# Designing a nanobody against a helix-turn-helix regulator

The target is a helix-turn-helix transcriptional regulator from Rhodobacterales.

Target sequence: MTYIPALQALADPTRRALLDRLRLGPASAGRLAQGFRVSRPAVSQHLRVLVCAGLLDVSACGARRIYRLRPEGLEALRGYLDALCHDARMGTPPDAPPSA

Starting nanobody, numbered sequentially rather than by an antibody scheme: QVQLQESGGGLVQAGGSLRLSCTTSGLTSDDYIISWFRQAPGEEREFVGAIFLSTGGTDYADSVKGRFTISRDNAKNTFYLQMNSLKTEDTAVYYCAALRPGGVPGPNGGLYWGQGTQVTVSS

All structures and outcomes here come from computation, not experiment.

1. How would you characterise the effect of D31N in the binder's CDR1 with F52L in CDR2? Result: Unfavourable; predicted binding suffers. Binder D31 has no steady partner, while F52 rests against target R21 and G35. The variant cannot be placed reliably. Losing the aromatic ring is a plausible cause, though this trial cannot separate the changes. The start remains the running best.

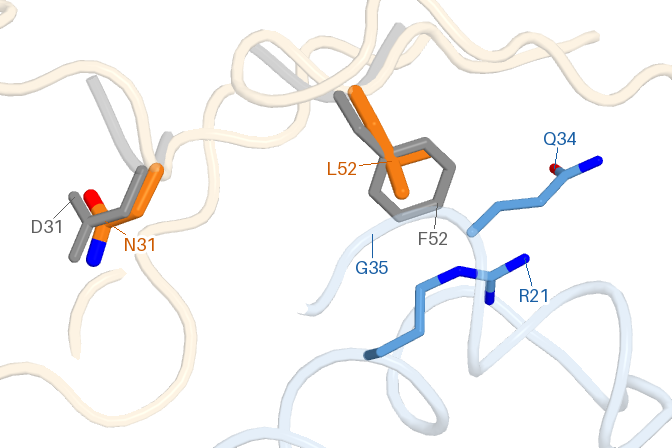
D31N and F52L near target R21, Q34 and G35, with old side chains gray, new ones orange and target residues blue. Dashes in these pictures mark polar contacts in a single prediction; the text goes by what most predictions agree on, which may be fewer bonds.

2. Do F52Q and T55H, both in CDR2, improve complementarity with the target? Result: No, predicted binding worsens greatly. A polar amide replaces the ring beside target R21, and a bulkier histidine replaces the threonine that hydrogen-bonds to the backbone of target Q34. No dependable complex emerges, and either change could be responsible.

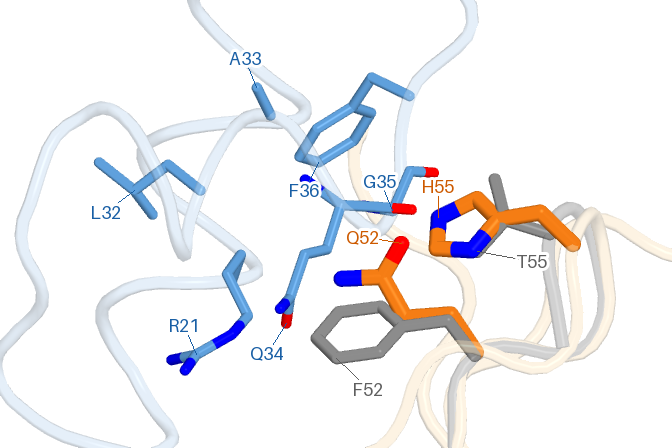
F52Q and T55H overlaid on the earlier pose, with target R21, Q34, G35 and F36.

3. Would S35Y in CDR1 and L111W in CDR3 make a better or a worse binder? Result: A far worse one, by prediction. Binder S35 only grazes target L24, as binder L111 does target R23. There may be too little room for large rings, but the variant's placement is too uncertain to tell.

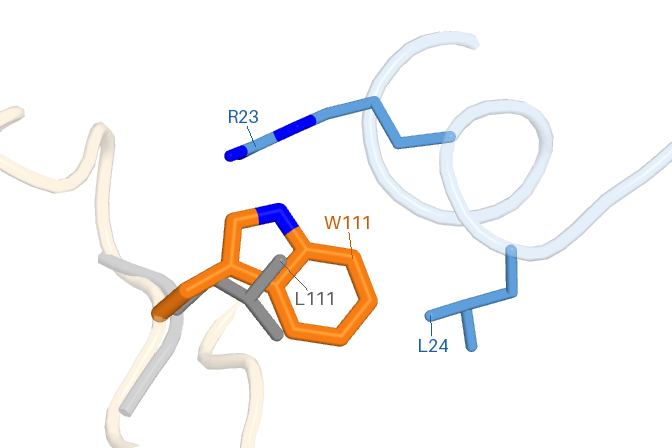
L111W overlaid on the earlier pose, with target R23 and L24.

4. What is the effect of S54I in CDR2 with G109Y in CDR3? Result: Neutral; predicted binding is about the same. Binder position 54 trades hydrogen bonds to target G35 and R37 for packing against them. Binder Y109 keeps the bond to target R23, which uses the binder's backbone. Binder G103 gains a backbone hydrogen bond to target D20, and binder L111 settles against target R23. Gains and losses seem to cancel, and neither change is kept.

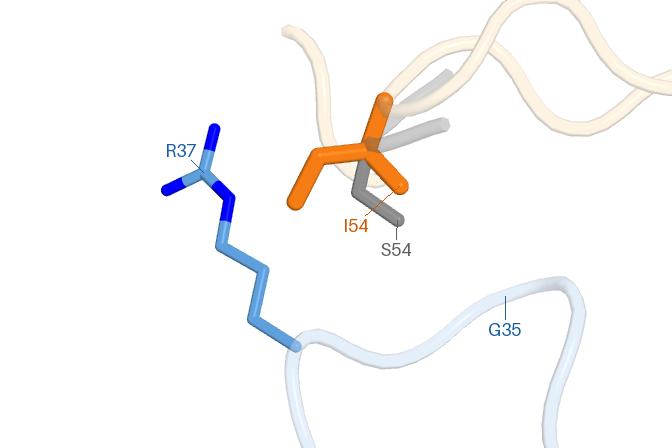
S54I with target G35 and R37.

5. Does D59L in CDR2 improve the fit? Result: No, modelled binding worsens sharply. Binder D59 forms salt bridges with target R21 and R31. Leucine offers these arginines no negative charge, which probably explains why the variant finds no convincing position.

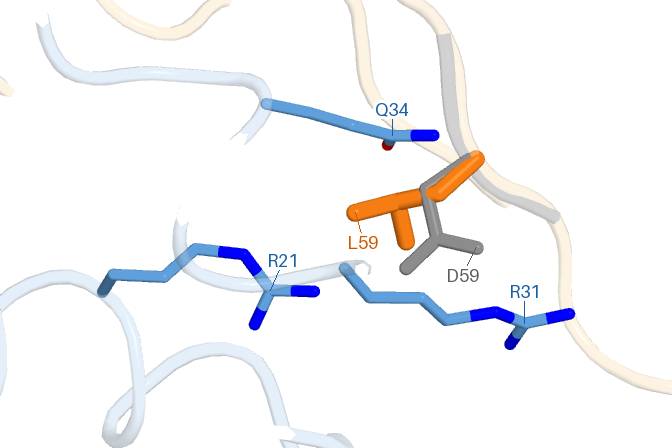
D59L overlaid on the earlier pose, with target R21, R31 and Q34.

6. Is the binder better or worse with I33R in CDR1? Result: Worse, as predicted by the modelling. Binder I33 lies against target R21 and L24. The new contacts are uncertain, but arginine would bring positive charge beside a target arginine and offer the leucine a less hydrophobic partner.

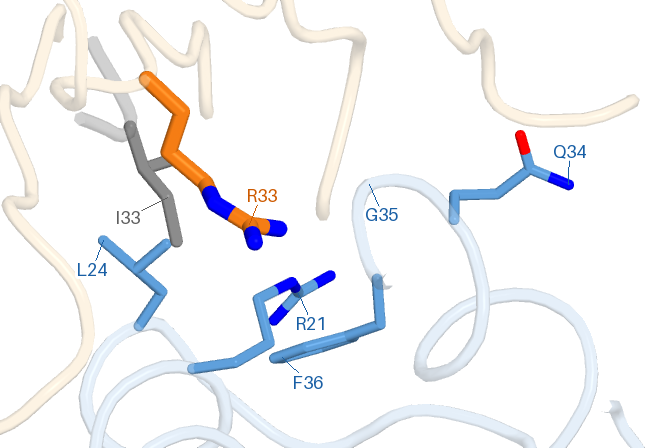
I33R with target R21, L24 and neighbouring residues.

7. How do I33Q in CDR1 and P101I in CDR3 affect binding? Result: Neutrally; computed binding hardly moves. Binder Q33 hydrogen-bonds to target R21 but leaves L24, while binder I101 keeps target A17 and exchanges F36 for R21. Binder F47 gains packing with target R31, as do binder F52 and D59 with target Q34. Perhaps offsetting this, binder D59 loses its salt bridge to target R21, and binder S54 and T55 lose hydrogen bonds to target R37 and Q34, respectively. Neither change is kept.

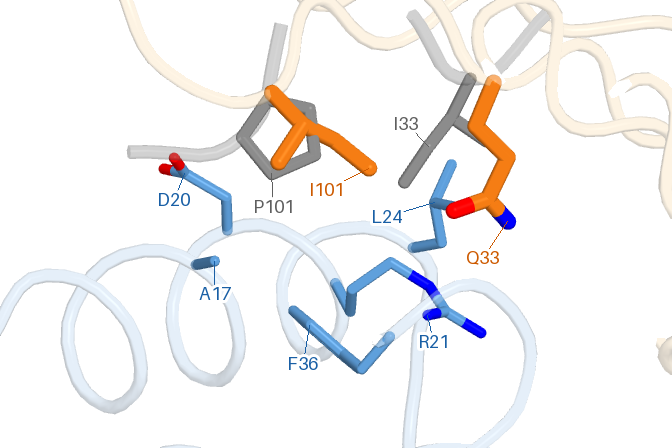
I33Q and P101I with target A17, D20, R21, L24 and F36.

8. Does I33Q improve complementarity when paired with L99K in CDR3? Result: No, predicted binding is much poorer. Binder L99 sits against target D20 and L24, and binder I33 also touches that leucine. Making both polar may deprive it of hydrophobic cover, although there is no trustworthy arrangement to inspect.

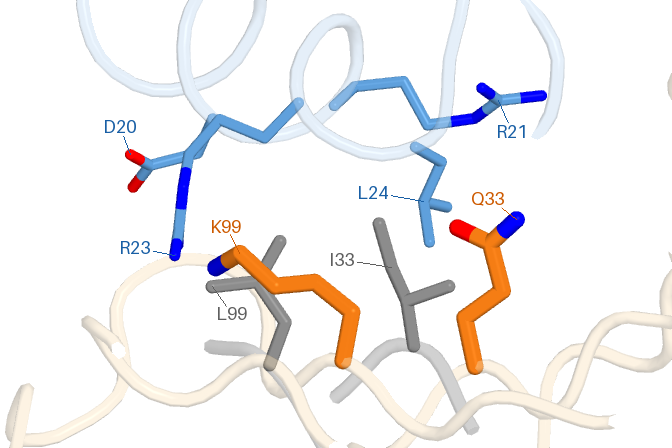
I33Q and L99K with target D20, R21, R23 and L24.

9. Would you expect a better or a worse binder from G106L and N108G in CDR3? Result: A worse one, in the model. Binder G106 has no consistent contact, and the backbone of binder N108 hydrogen-bonds to target R23. The variant has no clear placement. Removing one glycine and adding another may alter the loop's shape.

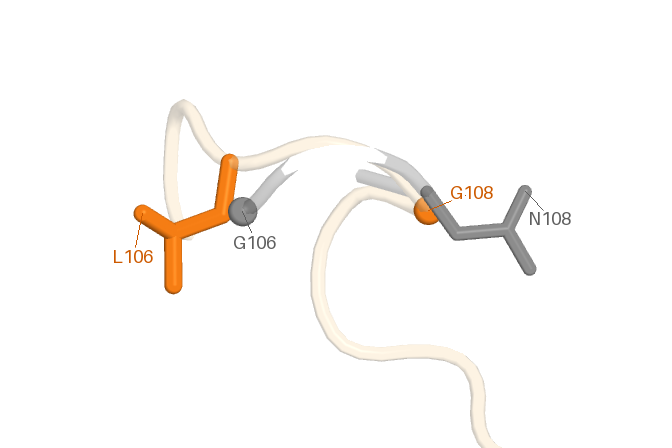
G106L and N108G, with no target residue close enough to draw.

10. What does F52D in CDR2 do to binding? Result: It is unfavourable; predicted binding suffers. An acid near target R21 could form a salt bridge, yet no reliable complex appears. The ring's broad surface against target R21 and G35 seems more useful here than charge.

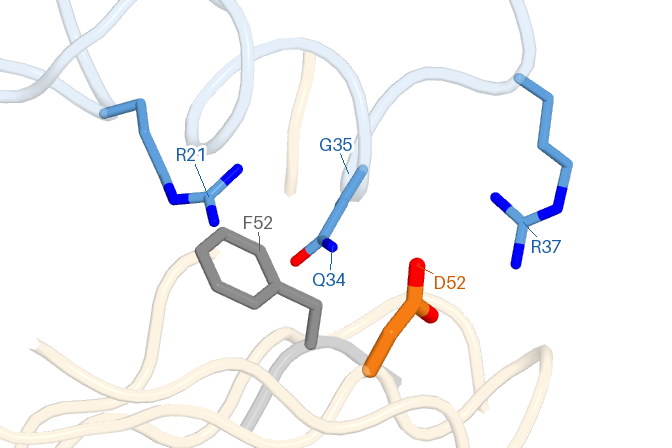
F52D with target R21, Q34, G35 and R37.

11. Do D59T in CDR2 and L99P in CDR3 improve the interface? Result: No, computed binding worsens greatly. Threonine removes the charge facing target R21 and R31, while proline replaces the leucine against target D20 and L24 and restricts the backbone. Either could explain why the variant cannot be positioned with confidence.

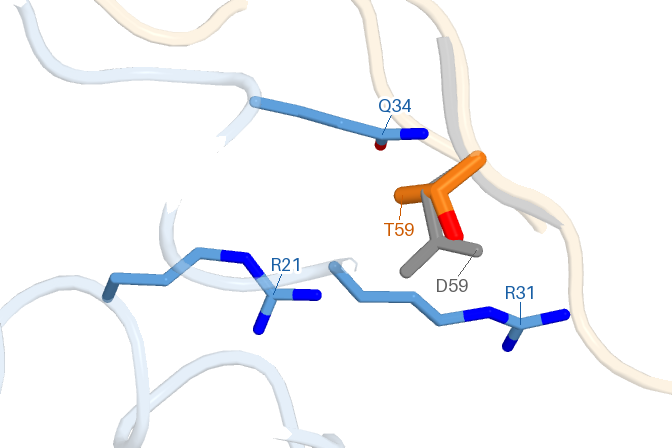
D59T overlaid on the earlier pose, with target R21, R31 and Q34.

12. Can you judge whether P101K in CDR3 makes a better or a worse binder? Result: A far better one, by prediction. The proline touches target A17 and F36, whereas lysine lies against target D20. Their charges are complementary, but no salt bridge is seen, so freeing the loop from proline may also matter. Binder F47 gains contact with target R21. Binder T55 now hydrogen-bonds to target G35 and R37 instead of Q34, while binder S54 loses its bond to target R37. This becomes the running best.

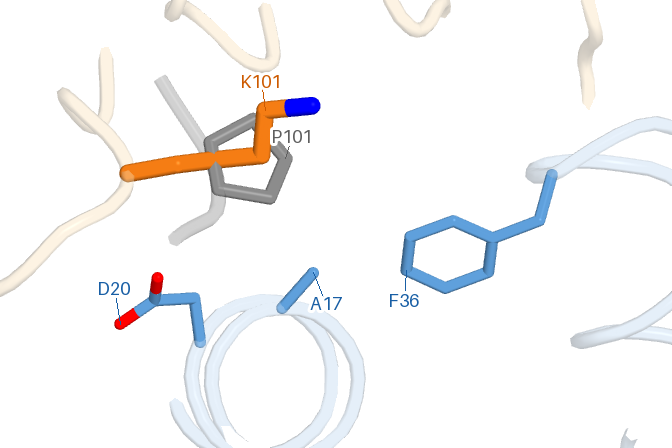
P101K with target A17, D20 and F36.

13. How would you characterise G56S in CDR2 with K101R in CDR3? Result: Unfavourable; predicted binding falls below the running best. Arginine still meets target D20, but binder position 56 loses its faint touch on target R37, and binder T55 loses its backbone hydrogen bond there. Serine may disturb CDR2, though the changes are not separated.

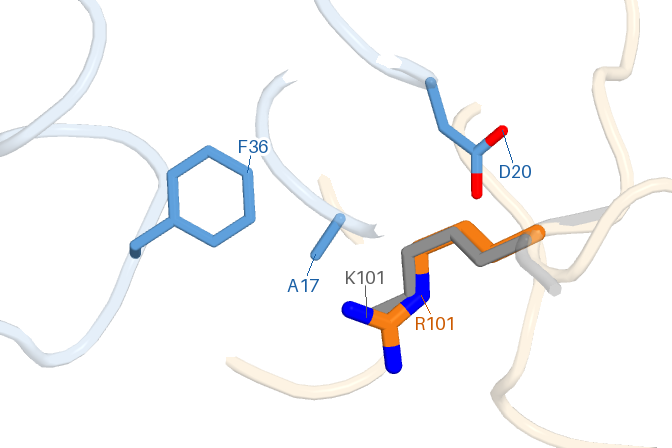
K101R with target A17, D20 and F36.

14. Does F52L alone improve complementarity? Result: No, modelled binding worsens greatly. In the running best, binder F52 covers target R21, G35 and F36. With leucine the placement becomes uncertain, suggesting that hydrophobicity is not enough and the large, flat ring matters.

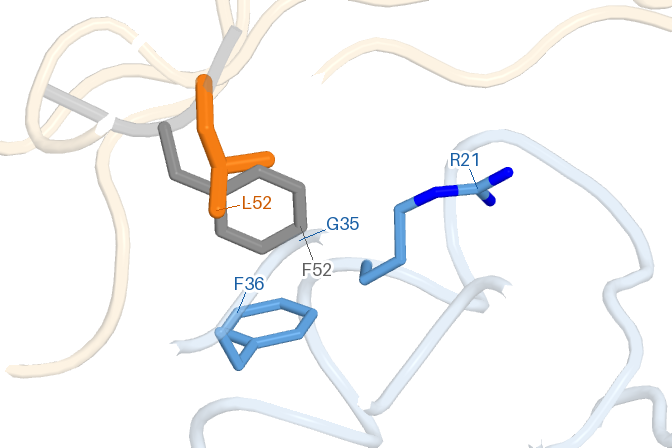
F52L with target R21, G35 and F36.

15. Does N108Y in CDR3 leave a better or a worse binder? Result: A far worse one, by computation. Binder N108 now only brushes target R23, whereas the tyrosine's backbone hydrogen-bonds to it. These contacts do not explain the decline.

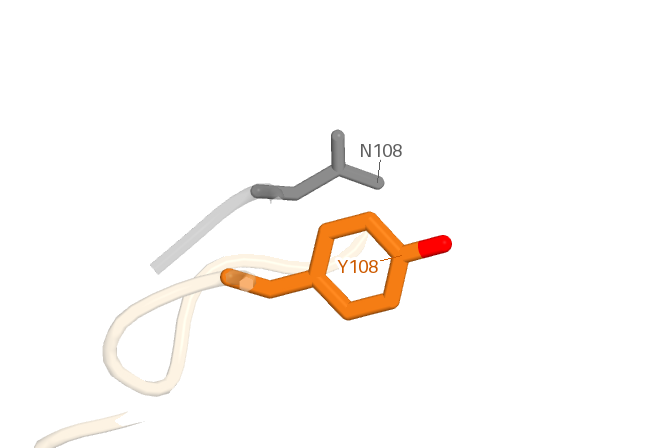
N108Y, with no target residue close enough to draw.

16. What effect does D59G in CDR2 have? Result: A strongly unfavourable one on predicted binding. Glycine has no side chain to pair with target R21 and R31 or to pack against the latter, probably why no credible complex forms in the model.

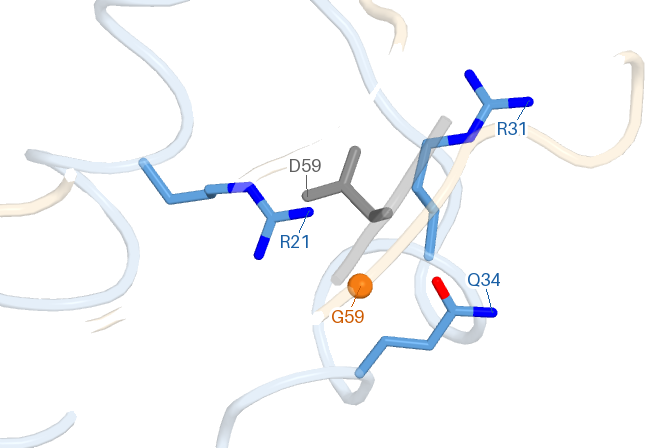
D59G with target R21, R31 and Q34.

17. Does D59N improve the fit to those target arginines? Result: No, predicted binding is far weaker, with no secure placement. Asparagine has nearly the shape of aspartate and can hydrogen-bond, but it is neutral. This points to charge as the feature that matters.

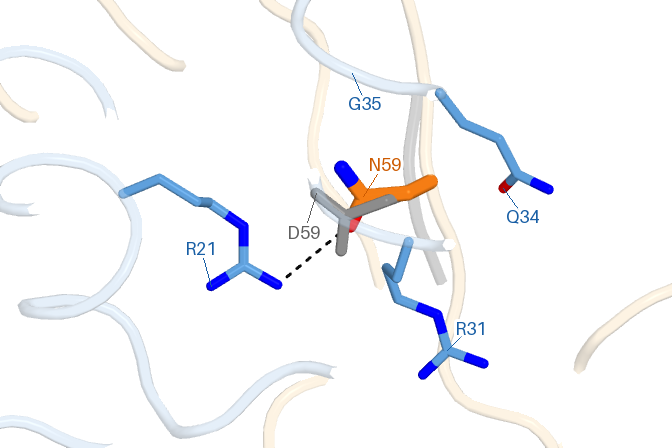
D59N with target R21, R31, Q34 and G35.

18. Would D30N in CDR1 with K101L in CDR3 give a better or a worse binder? Result: A better one, by prediction. Binder position 30 has no steady contact before or after, and leucine rests against target D20 as lysine does, so positive charge seems unnecessary there. Binder Y60 loses a backbone hydrogen bond to target R31, and binder L99 loses contact with target R23. The contacts do not explain the gain, and neither change can take sole credit. Both are kept.

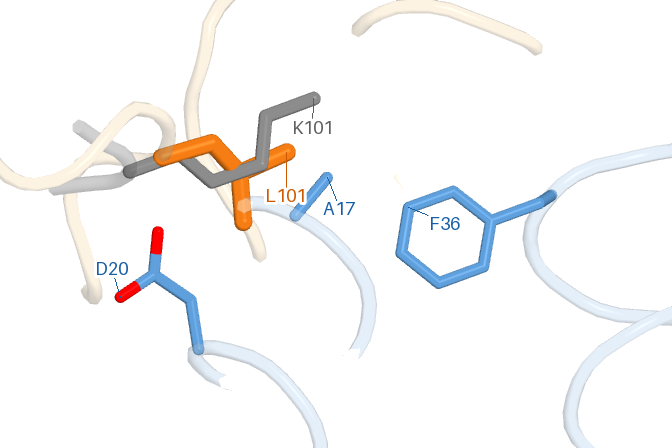
K101L with target A17, D20 and F36.

The overall best design carries D30N and P101L relative to the start. Its predicted binding is far better, and the modelled interface is moderately confident.

Final sequence: QVQLQESGGGLVQAGGSLRLSCTTSGLTSNDYIISWFRQAPGEEREFVGAIFLSTGGTDYADSVKGRFTISRDNAKNTFYLQMNSLKTEDTAVYYCAALRLGGVPGPNGGLYWGQGTQVTVSS

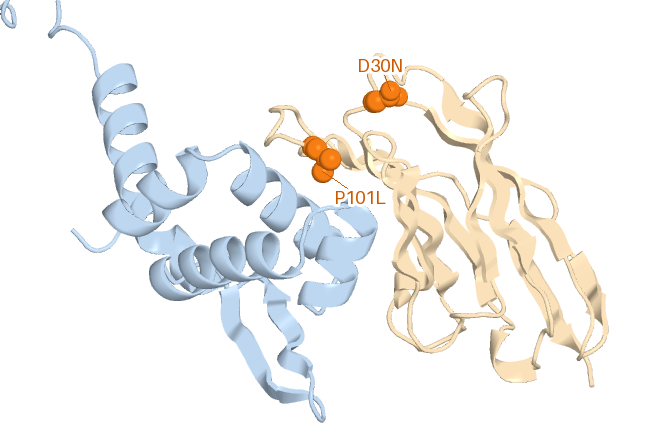
The final complex, with the target pale blue, the binder pale orange and the side chains of D30N and P101L as orange spheres.

What does this target want from a binder? The predictions favor a negative charge at binder position 59, facing target R21 and R31, and phenylalanine at binder position 52, against target R21, G35 and F36. They favor hydrophobic cover for target L24, supplied by binder I33 and L99 with framework F37 and F47. At binder position 101, they favor lysine or, alongside D30N, leucine against target D20. The best model also has hydrogen bonds from binder T55 to target G35 and R37, and from the backbones of binder G102 and G109 to target D20 and R23, respectively.

On the binder, the predictions argue against neutralising D59, removing the F52 ring, or placing arginine at 33 or tyrosine at 108. Lysine or proline at 99 and large rings at 35 and 111 also look risky, though that evidence comes only from paired changes.